# Shaping a minibinder against a Gp138 N-terminal domain-containing protein

Here is our target, a sequence from a phage protein Gp138 N-terminal domain-containing protein of Pseudomonadota: MLNDIQTRIKSLFDHVDGAANVRDAIGQPIQRASVAFVVPVRERPAPNGRDVDIGQPLQEMIVTFGVVIGIKSVNDSTGNKAITTLESYRTNLRNSLYGWKPNAAYEPILLGDGDLVAFASGGLWWVDRFTTNTWYQGVNG

And here is our starting minibinder, 87 residues long: HSPAEFRALIRRIQRHIRAYRRENRALRRELRRLSRLYDAALEDEDATEEETWRILLQILRQMVRISNAAHRLRMQIIRAIEDYLAA

This is the structural model for those sequences.
């Protein structure tokens, strides 16, 4: 699922990568105009998501992931250029993912909270949270 | 520029490097601690989504602190060289 999301958004940013590379990338100056990283957050059972009265067991799982966004901005003492650029990239990101199914096993993605990570030398970092659901069907029924 | 002025420049740069190395070591130690907490939260059945999210935010903010410290050293070295050349 996370690889499908990386593939989906790859055209929206100058560079897109996974969780393993975010720890290395943030430790360096932002070198591209824009970067994004797809990271896991949580998977948990949905409340009342079980149906034990139907022949095959089904369990609904809530899946949460994040997209970390880095925006390069130079000569931006107030941070206003970086914020305006971020708004554009966030709009494109949310339009790309909202209502989209990562694959047949997943429900359409829903929007979650966004948080400023920090202003950094040469830009800023932001993270957006997204959720989807998947239905786990037991094989022992 | 005199040999004494050049030696003073080198000592100034060395002081900045030592301070940065101390700060960077402390910052990276905290990043390792946060990384362990995050990995544990991902595997913990009892951890909440909000707890895991909060730890992720802390990691991301710590990584920015590391980047800013490195940038500060670079600017300190540039300033030291500029001051020396202007003297």
């Amino acid at each position: 699922m996370l690889n499908d999301i990386q593939t989906r958004i790859k055209s929206l940013f100058d560079h897109v990568d996974g969780a393993a590379n975010v720890r290395d990338a943030i430790g360096q100056p932002i070198q591209r105009a824009s970067v994004a990283f797809v990271v896991p957050v949580r998977e948990r059972p949905a409340p009342n998501g079980r149906d034990v009265d139907i022949g095959q067991p089904l369990q609904e799982m809530i899946v949460t992931f994040g997209v970390v966004i880095g925006i390069k901005s130079v000569n931006d003492s107030t941070g206003n250029k970086a914020i305006t650029t971020l708004e554009s990239y966030r709009t494109n990101l949310r339009n790309s993912l909202y209502g989209w199914k990562p694959n047949a096993a997943y429900e359409p993605i829903l929007l979650g909270d966004g948080d400023l990570v920090a202003f950094a030398s040469g830009g800023l970092w932001w993270v957006d949270r997204f959720t989807t659901n998947t239905w786990y069907q037991g094989v022992n029924g | 520029h005199s040999p004494a002025e050049f030696r003073a420049l080198i000592r100034r740069i060395q002081r900045h490097i030592r301070a940065y190395r101390r700060e960077n070591r402390a910052l990276r130690r905290e990043l390792r601690r946060l990384s362990r907490l995050y990995d544990a939260a991902l595997e913990d059945e009892d951890a909440t989504e909000e707890e895991t999210w909060r730890i992720l935010l802390q990691i991301l903010r710590q990584m920015v602190r590391i980047s800013n410290a490195a940038h500060r050293l670079r600017m300190q070295i540039i300033r030291a060289i500029e001051d020396y050349l202007a003297a």

The site lies across the target's strands, where Val39, Val41, Val68, Val117 and Val127 offer a nonpolar surface, bordered by Arg42, Asp115 and Arg129. A target helix adds Val22, Arg23, Ile26 and Gly27. The binder meets all this with two helices and their connecting loop.

Every structure and every effect on binding that you will see is computed rather than measured. Each round mutates the best design so far, which I call the template, and is judged against it.

## Facing the target's helix

We begin with M63G, in the binder's second helix, where Met63 rests against target Val22, Arg23 and Ile26. For M63G, predicted binding is far higher, and this becomes the template. Glycine only grazes target Ile26 and Gly27, but binder Leu60 now reaches Ile26. Removing a bulky side chain probably lets the helices settle together.

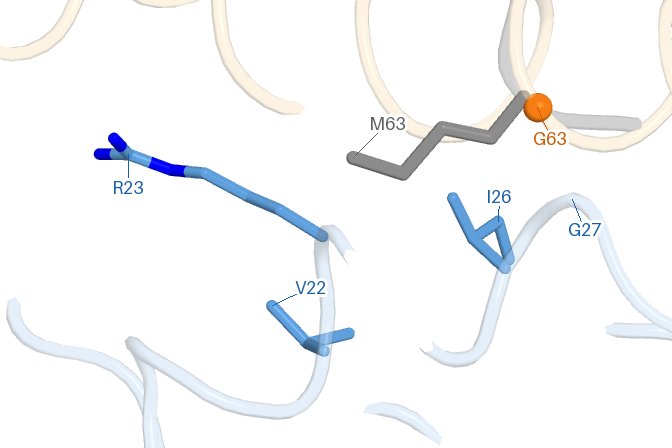
M63G beside target Val22, Arg23, Ile26 and Gly27, with the old side chain gray, the new one orange and target residues blue. Dashes in these pictures mark polar contacts in a single prediction; the text counts only contacts that most of the models share.

## The polar rim and outlying positions

Next is E49M, near the start of the second helix. Binder Glu49 lies against target Arg42, hydrogen-bonds to Thr64 and forms a salt bridge with Arg129. The binder bearing E49M is predicted to perform like the template, which we keep. Methionine touches all three residues plus target Val41, while hydrogen bonds shift elsewhere. Those changes may offset the lost polar bonds.

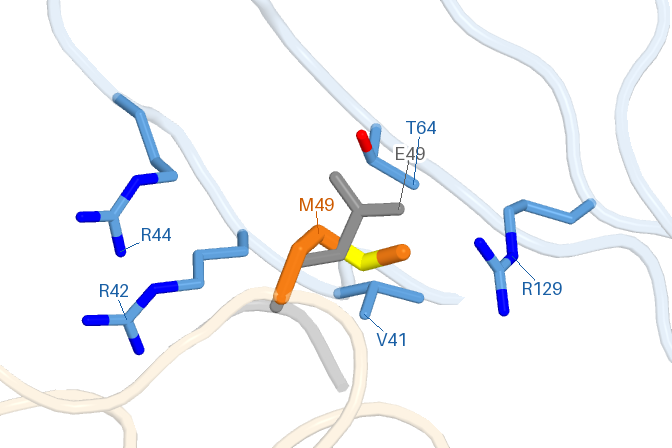
E49M with target Val41, Arg42, Thr64 and Arg129.

Now take L31E/Y38E, in the first helix. Binder Leu31 has no steady target contact, while Tyr38 hydrogen-bonds to the backbone of target Pro40. With this pair, predicted affinity falls sharply, and we discard it. The binder can no longer be placed reliably. Losing the tyrosine, or putting charge where leucine was, could each be responsible.

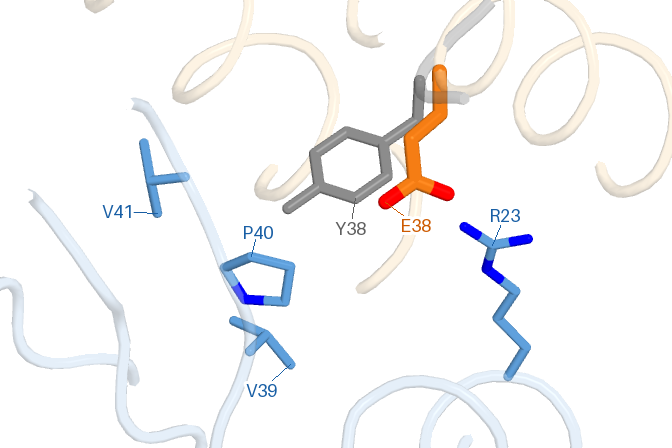
Y38E, laid onto the earlier design's pose, near target Arg23, Val39, Pro40 and Val41.

R28N changes a first-helix arginine that has no lasting contact with the target. Our calculations indicate that R28N is neutral toward complex formation, so the template stands. Asparagine finds no partner either, and a new salt bridge from binder Glu49 to target Arg44 brings no evident benefit.

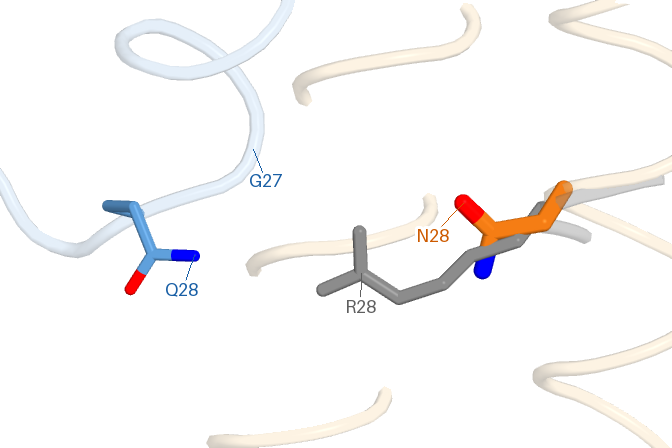
R28N with target Gly27 and Gln28.

A8R/R74A alters one residue in each binder helix, neither in steady contact with the target. The pair is predicted to be neutral for binding, and we leave it behind. The new residues also stay clear, which probably explains why moving this positive charge matters so little.

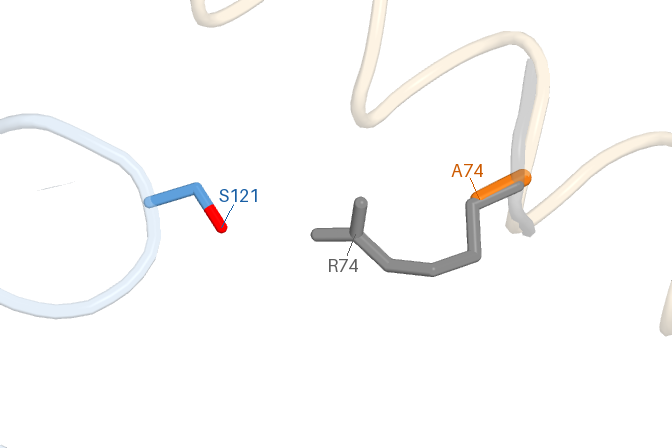
R74A with target Ser121.

## Along the second helix

Consider E50Q/I66L. Binder Glu50 forms a salt bridge with target Arg129, and binder Ile66 sits against target Gly27. For E50Q/I66L, computed binding is lower, so we keep neither. Gln50 loses hold of the target, and Leu66 only brushes Gly27. The missing charge pair is a plausible cause, though this round cannot separate the mutations.

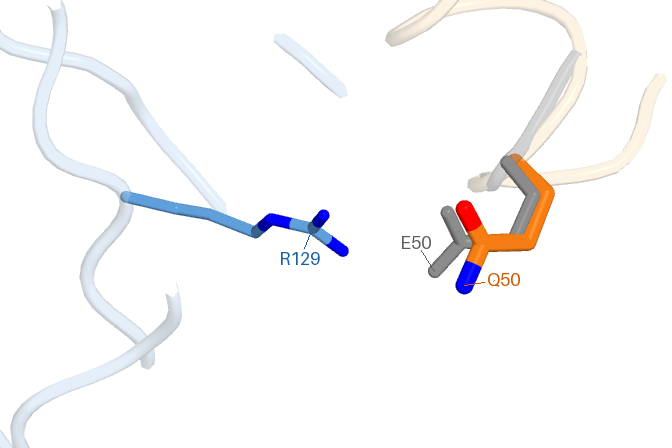
E50Q with target Arg129.

E49T returns us to the binder glutamate that contacts target Arg42, Thr64 and Arg129. The binder bearing E49T is expected to match the template, which stays. Threonine retains only the contact with Thr64, and binder Ser35 gains a hydrogen bond to target Arg23. As with methionine, the salt bridge from position 49 looks dispensable.

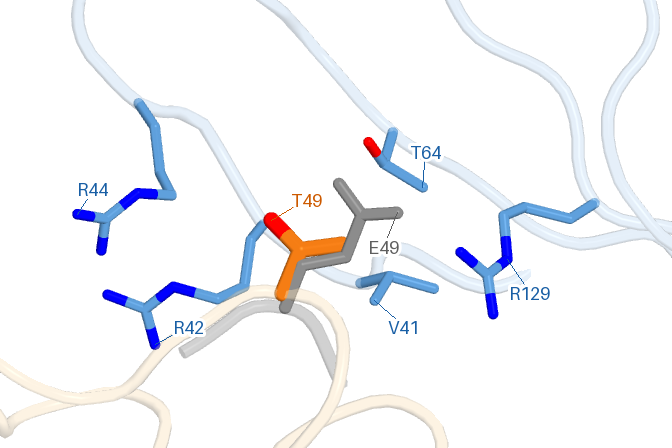
E49T with target Arg42, Thr64 and Arg129.

Now G63S/S67Q enlarges two small residues. Binder Gly63 skims target Ile26 and Gly27, and binder Ser67 also lies against Gly27. With these mutations, modelled affinity falls, and we set them aside. Ser63 presses on target Ile26, while Gln67 extends to target Gln28 and Pro29. Added bulk at either position may hold the binder away from the target's helix.

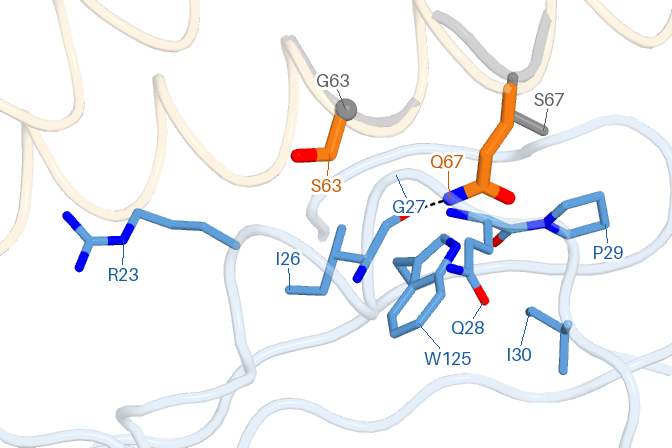
G63S/S67Q with target Ile26, Gly27, Gln28 and Pro29.

## Over the strands and around the loop

L56V shortens a second-helix leucine that leans on target Val39. Our calculations indicate that L56V disfavors complex formation, so leucine stays. Valine makes no steady target contact, although binder Ser35 again picks up a hydrogen bond to target Arg23. Being nonpolar is apparently not enough here: the side chain also needs reach.

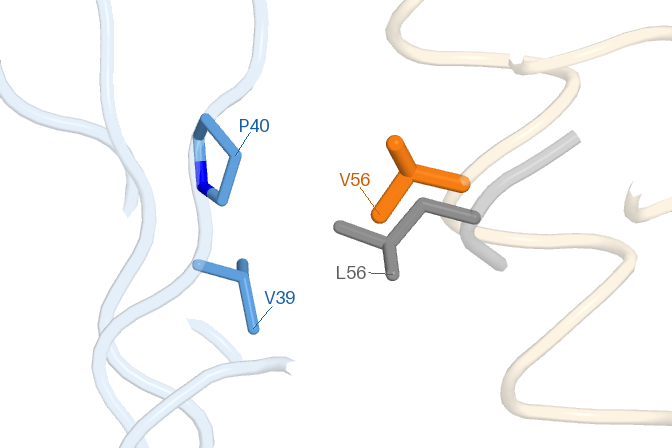
L56V with target Val39 and Pro40.

In the binder's loop, D46Q replaces an aspartate that only brushes target Arg42. D46Q is predicted to leave binding about the same, and the template is unchanged. Glutamine makes an equally faint contact, suggesting that the negative charge contributes little despite the arginine nearby.

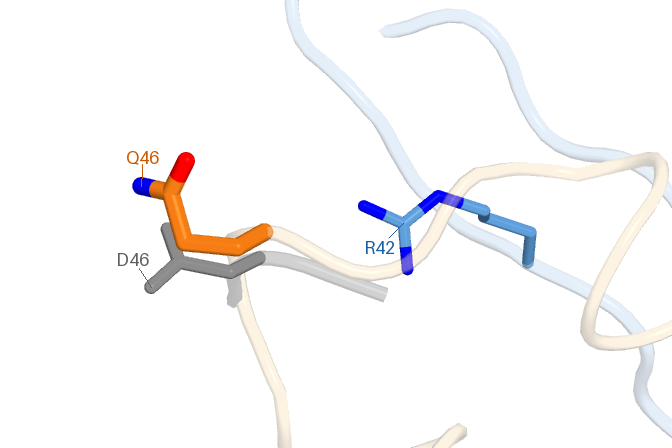
D46Q with target Arg42.

What about E49R/L60Y? Binder Glu49 bonds to target Thr64 and Arg129, while binder Leu60 nestles among target Ile26, Val68, Val117 and Val127. For E49R/L60Y, predicted binding is far lower, and we drop both. There is no dependable bound structure to inspect. Arginine might be repelled by the target's arginines, and tyrosine might overfill the leucine's nonpolar niche, but we cannot apportion the damage.

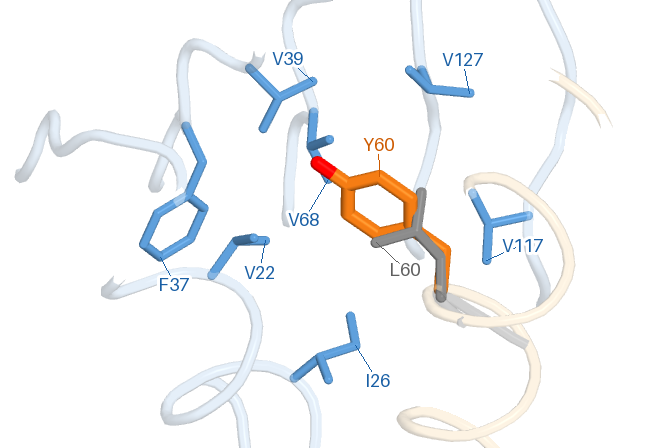
L60Y, laid onto the earlier design's pose, among target Ile26, Val68, Val117 and Val127.

Then comes E45V/L56K. Binder Glu45, in the loop, hydrogen-bonds through its backbone to target Arg42, and binder Leu56 contacts target Val39. The binder bearing this pair is predicted to fall far short of the template, so it goes no further. Its position on the target becomes uncertain. Burying a charged lysine against valine would be costly, though the loop mutation may contribute too.

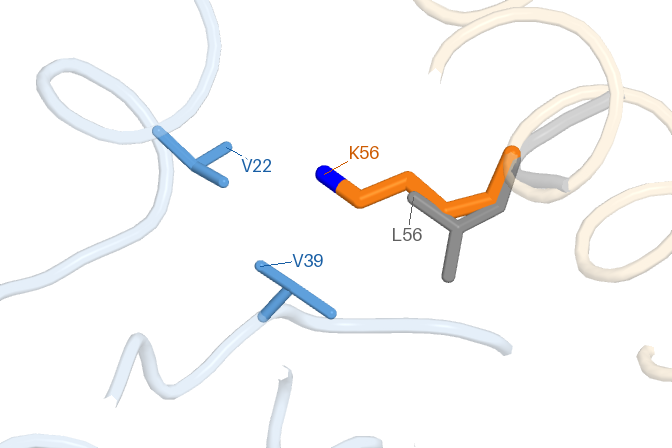
L56K, laid onto the earlier design's pose, near target Val22 and Val39.

W53Q replaces a second-helix tryptophan that spans target Val41, Val127 and Arg129 and hydrogen-bonds to Asp115. With W53Q, computed affinity falls steeply, and we retain tryptophan. Glutamine still meets Val41 and Arg129 but loses Val127 and Asp115. Binder Glu49 and Glu50 also lose their salt bridges to Arg129, so the ring probably both covers nonpolar surface and helps position that arginine.

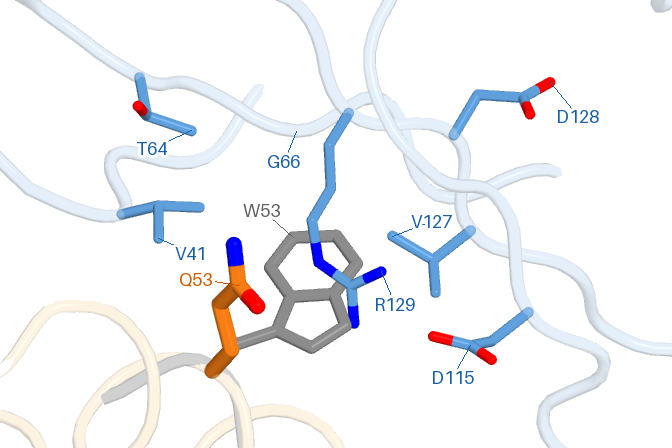
W53Q with target Val41, Asp115, Val127 and Arg129.

## Around the target's arginines and helix

I59V trims a second-helix isoleucine that has no steady contact with the target. Our calculations indicate that I59V favors complex formation, and we adopt it as the template. Val59 now rests against target Arg23. Valine keeps the branched, nonpolar character with one carbon fewer, which may let the arginine fit more comfortably alongside.

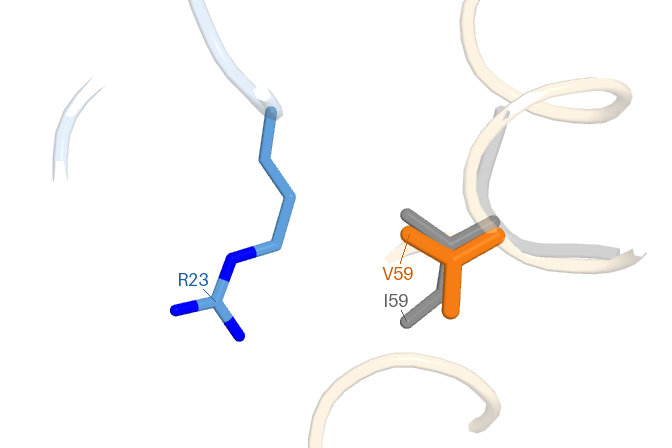
I59V with target Arg23.

D46S revisits the binder's loop aspartate and its glancing contact with target Arg42. Relative to the new template, D46S is expected to be neutral for binding, and we do not carry it forward. Serine touches Arg42 just as lightly. Together with glutamine, it suggests a tolerant position.

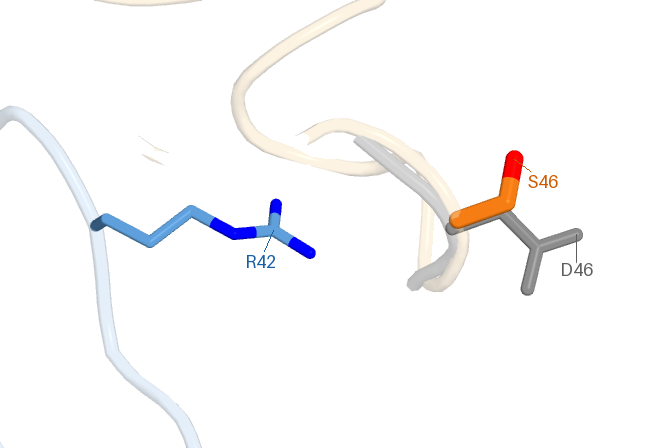
D46S with target Arg42.

W53E puts a negative charge where binder Trp53 meets target Val41, Asp115, Val127 and Arg129. For W53E, predicted binding is far lower, and the template stands. Glutamate touches Val41 and forms a salt bridge with Arg129, but binder Glu49 and Glu50 lose theirs, and binder Leu60 parts from Val127. A charge pair seemingly cannot replace the broad aromatic ring.

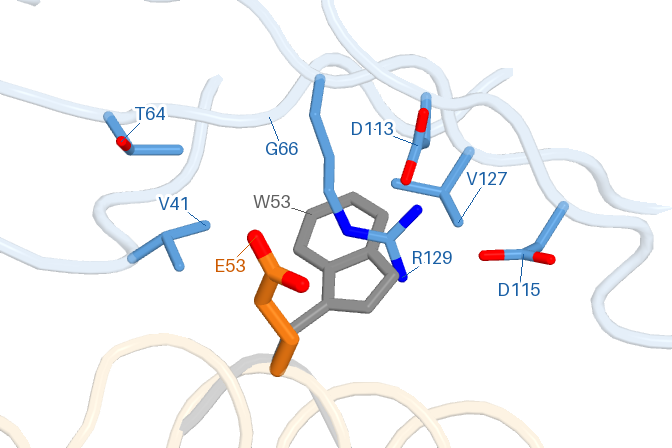
W53E with target Val41, Asp115, Val127 and Arg129.

S67K lengthens the second-helix serine beside target Gly27. The binder bearing S67K is predicted to underperform the template, so serine stays. Lysine actually touches more of the target: Gly27, Gln28, Pro29 and Ala120. It may crowd this spot or partly bury its charge, and crowding would also fit the earlier variant containing Gln67.

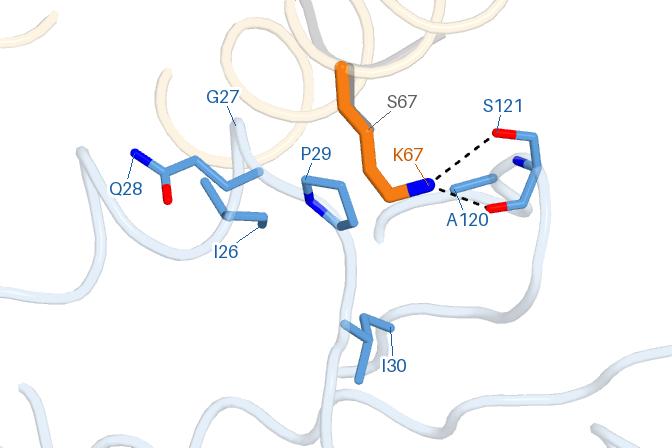
S67K with target Gly27, Gln28, Pro29 and Ala120.

E49Y places a ring where binder Glu49 contacts target Arg42, Thr64 and Arg129. With E49Y, modelled affinity falls sharply, and we reject it. Tyrosine lies against target Arg42, Arg44, Ile62 and Thr64, and binder Glu45 loses its backbone hydrogen bond to Arg42. Methionine gave up that bond and the salt bridge without penalty, so those losses do not explain the drop. The rigid ring may simply fit poorly.

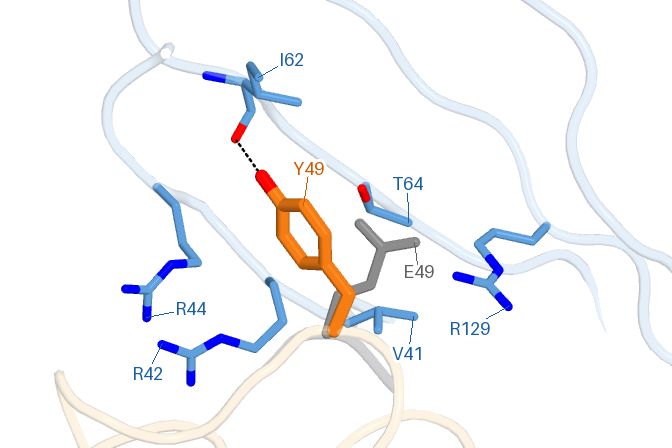
E49Y with target Arg42, Arg44, Ile62 and Thr64.

L31F/I66V involves both binder helices. In the template, Leu31 just grazes target Arg23, and Ile66 sits against target Gly27. Our calculations indicate that L31F/I66V favors complex formation, making it the template. Phe31 lies against Arg23, Val66 eases off Gly27, and binder Ser67 gains contact with target Gln28. An aromatic face suits arginine, and a smaller residue at 66 may allow a closer approach, so either or both could be helping.

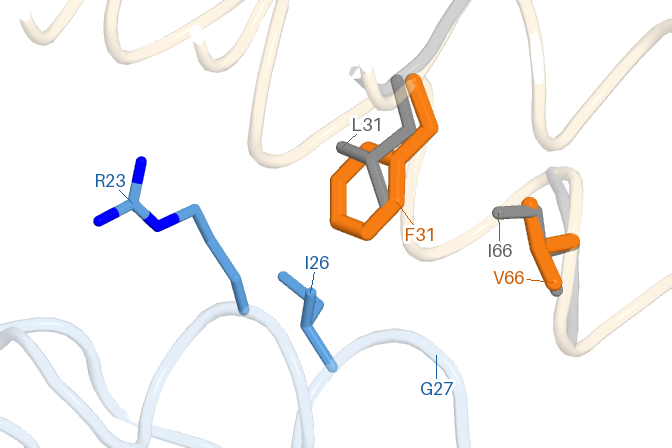
L31F/I66V with target Arg23, Ile26 and Gly27.

## The whole interface

The best design of the series carries L31F/I59V/M63G/I66V. It is predicted to bind far better than the start, with a confidently modelled interface.

Here is its sequence: HSPAEFRALIRRIQRHIRAYRRENRALRREFRRLSRLYDAALEDEDATEEETWRILLQVLRQGVRVSNAAHRLRMQIIRAIEDYLAA

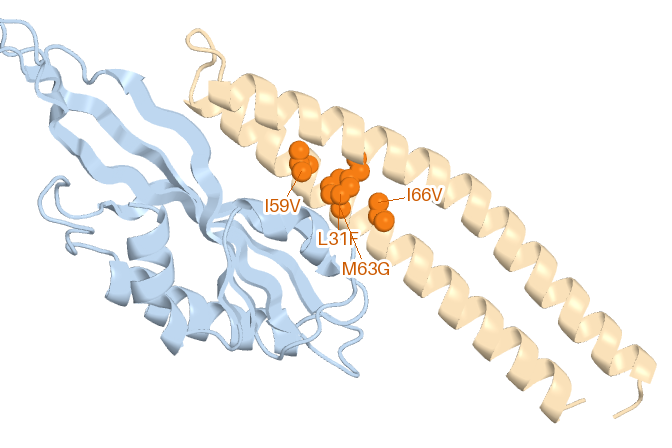
The final complex, with the target pale blue, the binder pale orange and side chains that differ from the start as orange spheres.

So what does this target want? Over its strands, the predictions favor a nonpolar core from the binder's second helix: a broad tryptophan at 53, leucine's reach at 56 and, less directly supported, leucine at 60. Binder Val64 extends that surface. Facing the target's helix, they favor small residues: glycine at 63 above all, valine at 59 and serine at 67. Binder Phe31 and Val66 are favored as a pair.

Around this core, the best model keeps salt bridges from binder Asp39 to target Arg23 and from binder Glu49 and Glu50 to target Arg129. Binder Tyr38, Arg61 and Asn68 hydrogen-bond to the target's backbone, and the binder's loop backbone holds target Arg42, though most of these contacts are not tested alone. Binder position 46 accepts glutamine or serine, and 49 accepts methionine or threonine.

The predictions argue against glutamine or glutamate at 53, a shorter or probably a charged residue at 56, tyrosine at 49, and long side chains at 63 and 67. They favor a binder that covers the strands fully while leaving room for the target's helix.